# Side-chain replacements in a minibinder against a ChrR-like cupin

The target is a ChrR-like cupin domain-containing protein from Pseudomonadota.

Target sequence: MLNMNFQESIIIQTEKQEWQPSPASTVFRKQLAREDKESGHATSIVQYVAGASFPEHPHPTGEEILVLSGIFSDETGDFGSGTYIRNPPGSHHAPFSKDGCIIFVKLCQFDPADRQTVRINIFESLEKEASDKITEVSLHQFESKRTSLLSIPAGETPYLRNKPGGVELLIVSGKLSTHSEDWPVNTWIRTPHCDYDLQPVNDDTILLIKSGHLPL

Starting binder: NKAFEKLKKAMKEFLADDKKHGKKHHKKHHKKEFKEIMKSMESMMENPDVPEEEFQKLDEFLKSMEEFKDDPAYQKFKEAFQLAMGLMYTRMLQ

Folding the sequences together gives this model.
Amino acid sequence: MLNMNFQESIIIQTEKQEWQPSPASTVFRKQLAREDKESGHATSIVQYVAGASFPEHPHPTGEEILVLSGIFSDETGDFGSGTYIRNPPGSHHAPFSKDGCIIFVKLCQFDPADRQTVRINIFESLEKEASDKITEVSLHQFESKRTSLLSIPAGETPYLRNKPGGVELLIVSGKLSTHSEDWPVNTWIRTPHCDYDLQPVNDDTILLIKSGHLPL
Amino acid sequence: NKAFEKLKKAMKEFLADDKKHGKKHHKKHHKKEFKEIMKSMESMMENPDVPEEEFQKLDEFLKSMEEFKDDPAYQKFKEAFQLAMGLMYTRMLQ
């Protein structure tokens, strides 16, 4: 069991974590949350080295991916940095990465009734919504569960306090700060209350945010 | 381990069902291949440090069974086999 108490606030600066080997020589991980069982809940940062390739297989319990760097590919296309990918329960794909990539991945935590497939580049989505104000762009929603982007222009302060059901976020670019801490890019935060005293951001900042999914 | 037991059951049912689709095929002709692939699958499911070549063998095995694509018992086996591959892939990302 790793970070499976959803009543606790967790902050991980993933750039400080070491890459850990996986059963495949071409795949490395930074584990963030994990159930100790086959097809258990998992949230990780994953590296595919150049040439990683896997045969077609199902995802009976689903997966979500955000491409952090490089190109992640399957039979439906090549997906560069900033691409949000949802492969619903029961889907199949044959993933590969010719030149390597790093992805943020969530596994085995999806409702089987949620059968939506998603492929959205977050930077293209934000360009279409261009604004000098805080902007939220929806990537996926099913019942109370929401995945979105929050674009925060320099000088603005995000409103994350007291969200019912908590929040999980990844800092995609820029950084967040409190009075006592800076949370750089690739910091992962999961919290039931989000009562941090966040400061105005110094640089344009983009967050991937999930809410309504935590079993509180 | 439950997924491997389901896979073993589906394999036994496919091999025991000597029904044919199309002109001809011999399930017994493949028994050695099935033995070898099941050993590989079991080893991969139990051992986290498996060479990438073993994943290629799984894919090549399924390609070599194309002649059975219209056999319902083969389709059940293929589904269980691909599920086991998906579980091993998922484990790599955990």

All structures and changes in binding described here are computational predictions, untested by measurement.

## 1. E52D and M85I

Binder E52, in helix 3, hydrogen-bonds to target T26, while M85, in helix 4, rests on target P55. With both replaced, predicted affinity increases greatly, and this variant becomes the parent.

D52 still touches T26 but loses the hydrogen bond, and I85 reaches target H57 as well as P55. Binder V50 also gains a backbone hydrogen bond with target S25. Branched isoleucine may fit the rings more snugly, although the two effects cannot be separated.

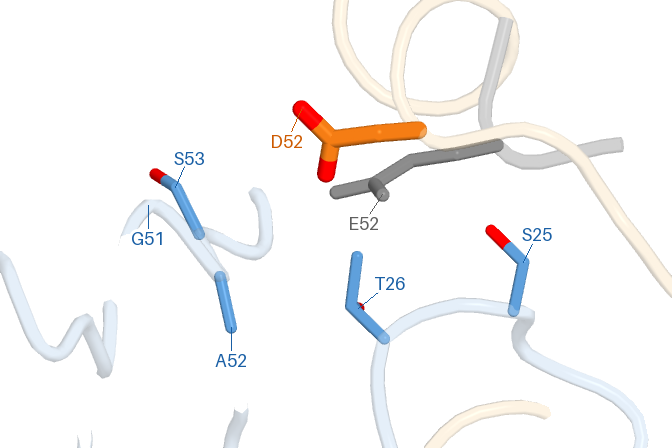
E52D beside target S25, T26 and S53, with the old side chain gray, the new one orange and target residues blue. These views use one predicted model apiece and draw its polar contacts as dashes; a bond that most other predictions lack is treated as absent in the text.

## 2. G86N

Binder G86, in helix 4, only grazes target H57 and P58. Asparagine here is expected to hurt binding, so the parent stays.

N86 contacts target H57, P58 and P60 and hydrogen-bonds to the P58 backbone. However, binder Y89 stops packing against target Y48 and engages target E63. The added bulk may disturb the seating of the helix.

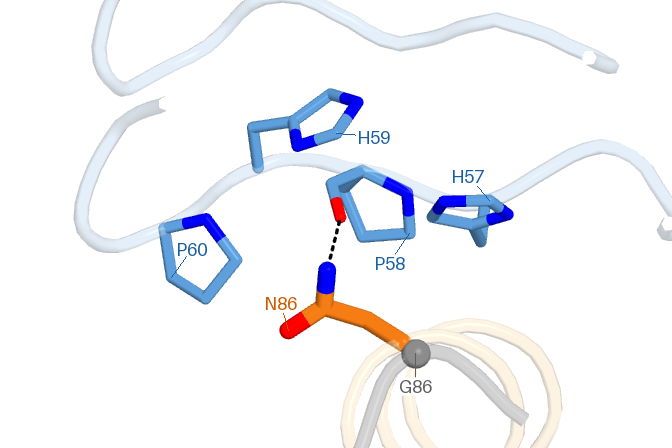
G86N with target H57, P58, H59 and P60.

## 3. P48R, L83N and L87E

Binder loop residue P48 brushes target S22 and P23. In helix 4, L83 lies against target P58 and P60, and L87 against target E38. Replacing all three leaves predicted affinity essentially unchanged, and none is kept.

R48 and N83 make only faint contact, and E87 brings a like charge near E38. A new backbone hydrogen bond between binder D49 and target P23 may compensate, or these positions may simply be tolerant.

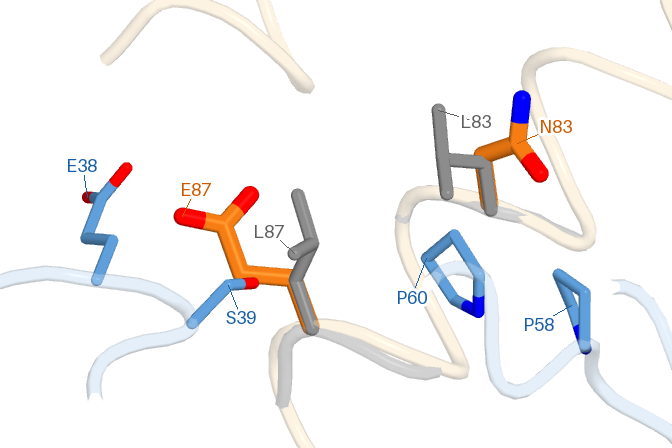
L87E and L83N with target E38, S39, P58 and P60.

## 4. D52F, Q82M and L93T

Binder D52 touches target T26, and Q82, in helix 4, skims target E56 to P58 and H92. Near the end of that helix, L93 nestles against target V46, V105 and L107, its backbone bonded to target S44. Predicted affinity decreases sharply, and the variant is discarded.

No reliable complex emerges, so new contacts cannot be read. Threonine may be too small and polar for the L93 site, but either other replacement could contribute.

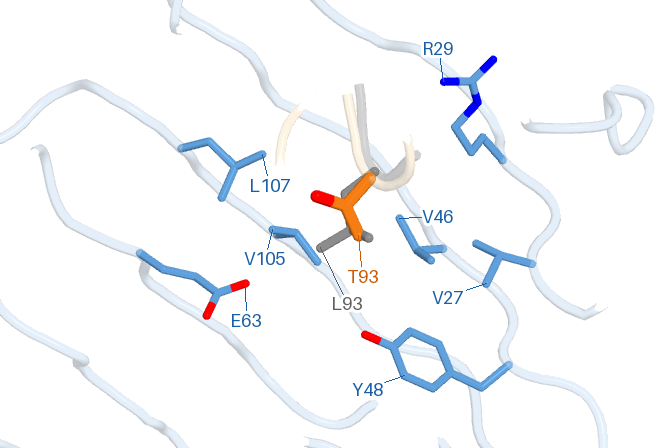
L93T among target V46, Y48, V105 and L107.

## 5. I85F and Y89N

Binder I85 contacts target P55 and H57. One turn along helix 4, Y89 hydrogen-bonds to target Y48 and sits among target F54, H57, H59 and P95. The modelled interface deteriorates severely, and the parent is retained.

The binder's placement is too uncertain to assign contacts. Asparagine probably cannot fill the tyrosine's ring-lined pocket, and phenylalanine may also crowd position 85.

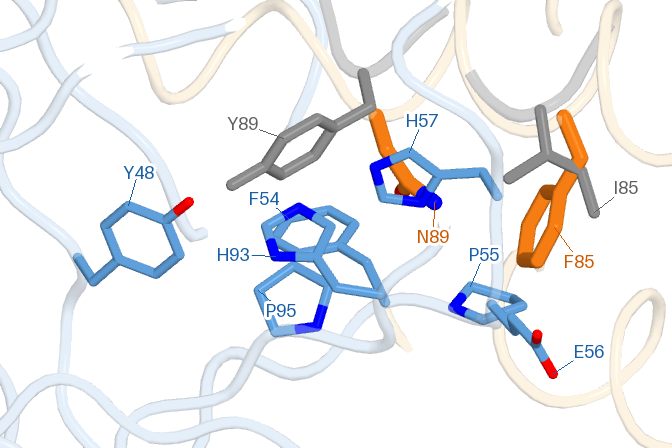
Y89N and I85F, laid onto the parent's pose, with target Y48, F54, P55 and H57.

## 6. L83M, L87V and T90V

Along binder helix 4, L83 meets target P58 and P60, L87 meets target E38, and T90 lightly touches target L107 and C108. Together the replacements are expected to help binding, and all three pass into the new parent.

M83 and V87 keep their predecessors' partners, while V90 settles against C108. Exchanging threonine's hydroxyl for a methyl group plausibly suits this nonpolar spot, though V90 is not tested alone.

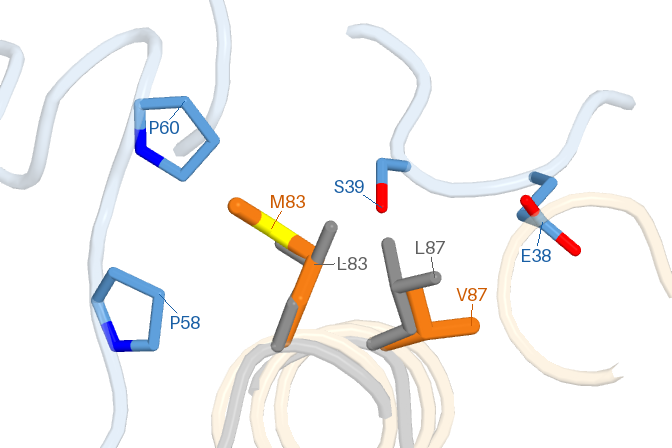
L83M and L87V with target E38, S39, P58 and P60.

## 7. Y89R

Binder Y89 occupies the pocket formed by target Y48, F54, H57, H59 and P95. With arginine there, predicted affinity decreases steeply, so tyrosine stays.

R89 keeps a hydrogen bond to Y48 and forms a salt bridge with target E63, but no longer packs against Y48 or H59. Binder F55, V90 and L93 also lose contacts. An ion pair apparently cannot substitute for an aromatic ring here.

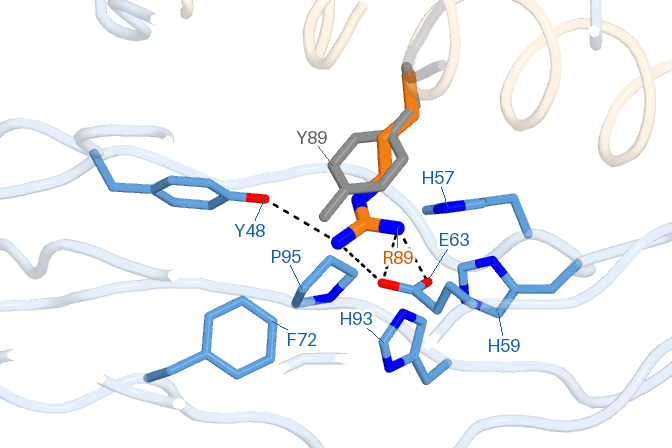
Y89R with target Y48, H57, H59, E63 and P95.

## 8. K2H and V90Y

Binder K2, in helix 1, just reaches target E38, and V90 rests against target C108. The modelled interface deteriorates on replacing them, and neither change is adopted.

H2 has no lasting contact, while Y90 lies against target E38, S39 and L107 instead of C108. Binder Y89 trades its hydrogen bond and packing with target Y48 for contact with target E63. The large ring at 90 may be displacing its neighbor.

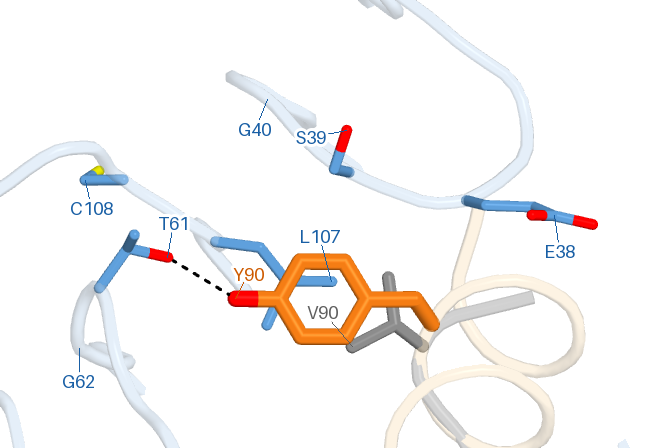
V90Y with target E38, S39, L107 and C108.

## 9. D52Q

Binder D52 touches target T26 without hydrogen-bonding to it. Glutamine increases predicted affinity and is carried forward in the new parent.

Q52 hydrogen-bonds to T26 and to the backbone of target S53, and lies along target A52 and S53. Binder D49 also gains contact with target S25. The likely advantage is glutamine's reach, combined with an amide that both donates and accepts hydrogen bonds.

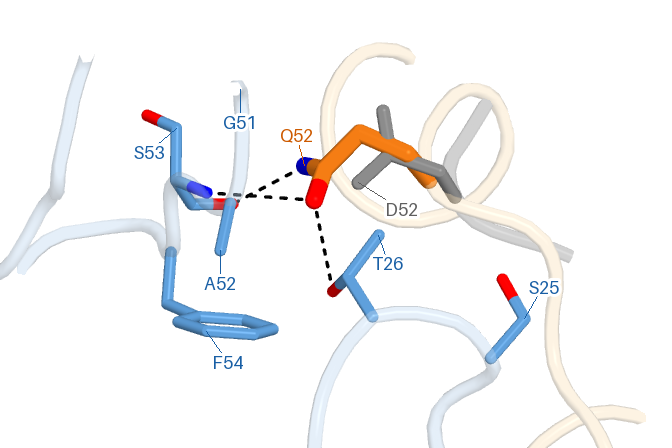
D52Q with target S25, T26, A52 and S53.

## 10. D59S

Binder D59, in helix 3, leans on target P55. Serine makes no appreciable difference to predicted affinity, and the parent stands.

The shorter S59 hardly reaches the proline, which suggests that this contact contributes little.

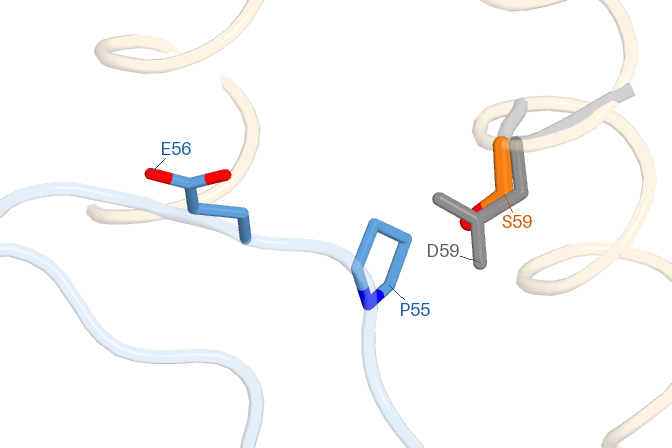
D59S beside target P55 and E56.

## 11. N1D and S40E

The binder's terminal N1 hydrogen-bonds to target E38, whereas S40, in helix 2, has no persistent target contact. Predicted affinity holds level, and the replacements are not kept.

Binder E40 remains clear of the target, while the backbones of binder D1, K2 and A3 bond to target E38. Such bonds at a potentially mobile chain end may be worth little.

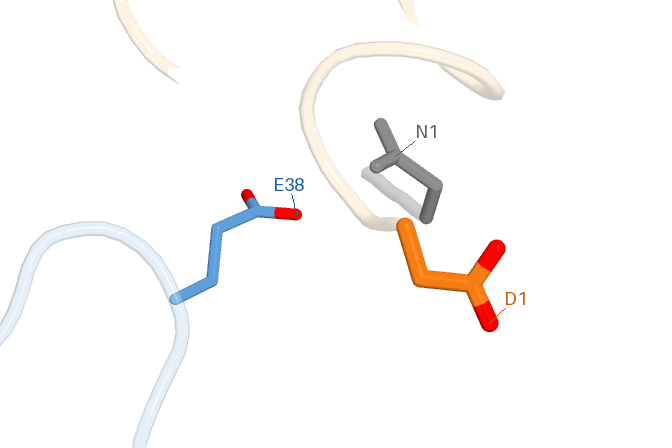
N1D beside target E38.

## 12. F55Y and Q94E

Binder F55, in helix 3, covers target A24, F54 and P55. The terminal Q94 lies against target R34 and A42, with hydrogen bonds from its backbone to target Q31 and from its side chain to the target G40 backbone. This pair is expected to hurt binding and is dropped.

Y55 keeps the same partners. E94 forms a salt bridge with R34 but gives up Q31, G40 and A42, and binder Y89 loses its hold on target Y48. The salt bridge probably fails to repay these losses, although the new hydroxyl at 55 may share responsibility.

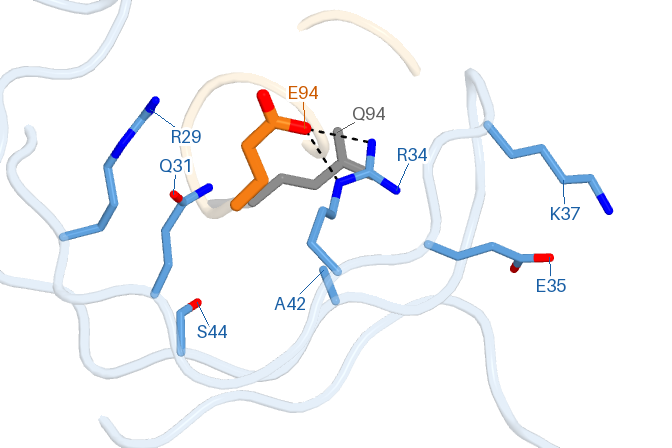
Q94E with target Q31, R34 and A42.

## 13. D49E and L93Y

Binder loop residue D49 touches target S25, and L93 sits against target V46, V105 and L107. The modelled interface deteriorates markedly, leaving the parent in place.

The binder shifts on the target. Y93 now lies against target A24, F54 and P55, E49 meets target P23, and binder V50 loses its backbone bonds to target P23 and S25. Tyrosine is probably too large for the leucine's site, though its effect is not isolated.

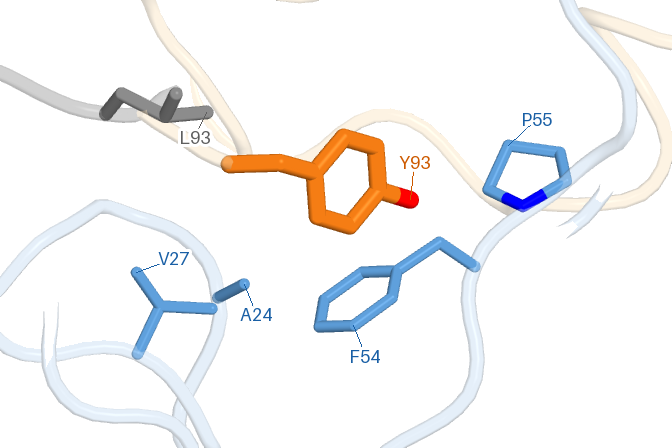
L93Y, with the parent laid onto the variant's pose, near target A24, V27, F54 and P55.

## 14. I85L

Binder I85 bridges target P55 and H57. With its isomer leucine, predicted affinity decreases, so isoleucine remains.

L85 contacts target F54 and P55 and leaves H57. Binder Y89 loses packing against target Y48, and binder Q94 loses target G40 and A42. Since the two side chains are equal in size, the position of the branch appears to matter.

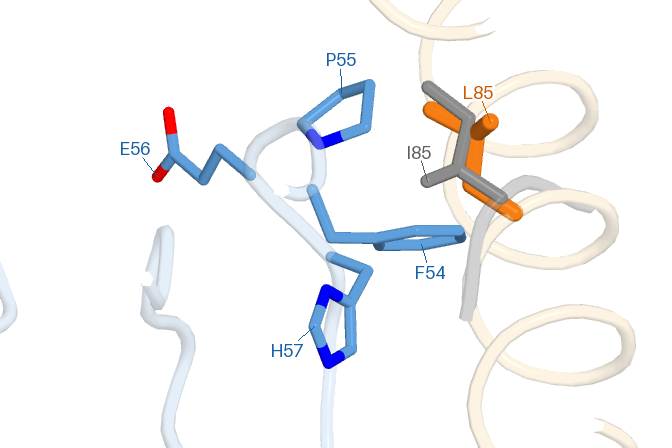
I85L with target F54, P55, E56 and H57.

## 15. D49R and L93Q

Binder D49 rests on target S25, while L93 fills the site at target V46, V105 and L107. The combination is expected to hurt binding and is set aside.

R49 contacts target P21, S25 and F28 and bonds to the backbone of target S22, A24 and S25. Q93 hydrogen-bonds to target Y48 and E63 but loses L107, and binder Y89, V90 and M92 each lose contact. Burying an amide in place of leucine may cost more than the new bonds return.

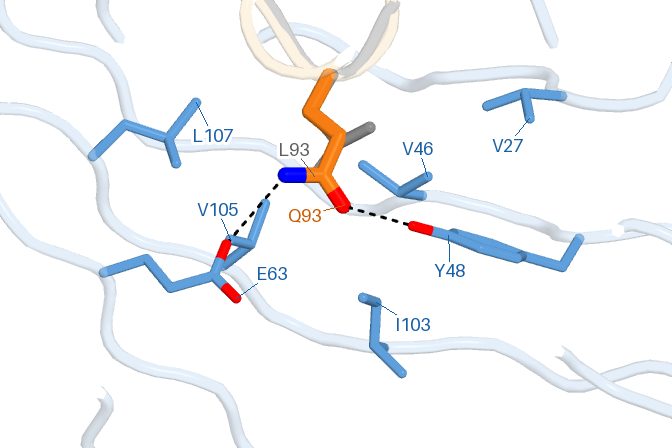
L93Q with target V46, Y48, E63, V105 and L107.

## 16. A3V and M83L

Binder A3, in helix 1, is in marginal contact with target E38, and M83 lies on target P58 and P60. The modelled interface is about as good as before, and the parent is kept.

V3 remains marginal, and L83 only skims the prolines. Position 83 thus seems forgiving.

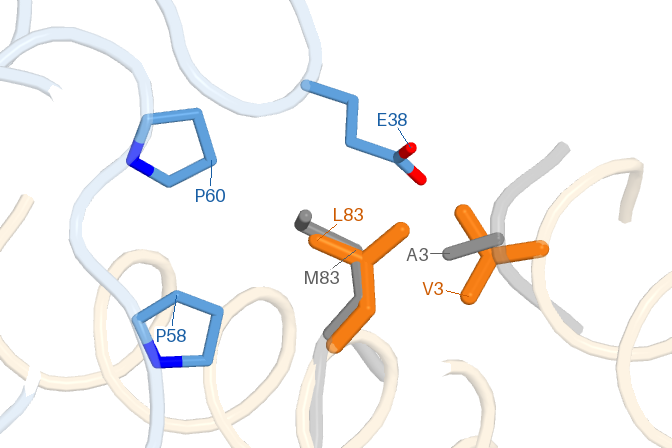
M83L and A3V with target E38, P58 and P60.

## What the target asks of a binder

The best design overall is variant 9, which differs from the start by E52Q, L83M, M85I, L87V and T90V. Its interface is modelled with confidence, and its predicted affinity is far higher than that of the starting binder.

Final binder: NKAFEKLKKAMKEFLADDKKHGKKHHKKHHKKEFKEIMKSMESMMENPDVPQEEFQKLDEFLKSMEEFKDDPAYQKFKEAFQMAIGVMYVRMLQ

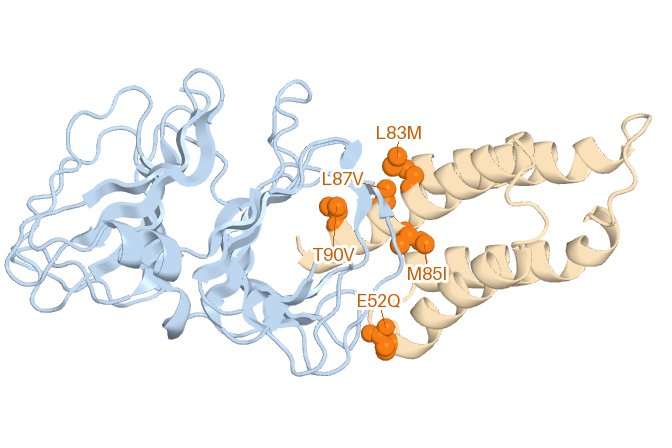
The final complex, with the target pale blue, the binder pale orange and side chains that differ from the start as orange spheres.

The predictions favor an interface carried by the end of binder helix 4. Position 89 prefers tyrosine, bonded and packed against target Y48, and loss of that packing recurs in variants with lower predicted affinity. Position 93 appears to need a medium-sized aliphatic side chain such as leucine against target V46, V105 and L107. Isoleucine suits 85, while glycine at 86 and valine at 90 seem to leave the helix room to seat. The backbone of binder residues 91 to 94 bonds to target R29, Q31 and S44, with glutamine favored at 94.

A second patch draws on binder V50, whose backbone pairs with target P23 and S25, on a long neutral amide at 52, and on the nonpolar ring of F55. Binder positions 1, 3, 40, 48, 59, 83 and 87 appear more tolerant.

The models argue against added bulk at 86, 90 or 93, against polar substitutes at 89 or 93, and against gaining salt bridges or hydrogen bonds at the expense of a close-fitting core.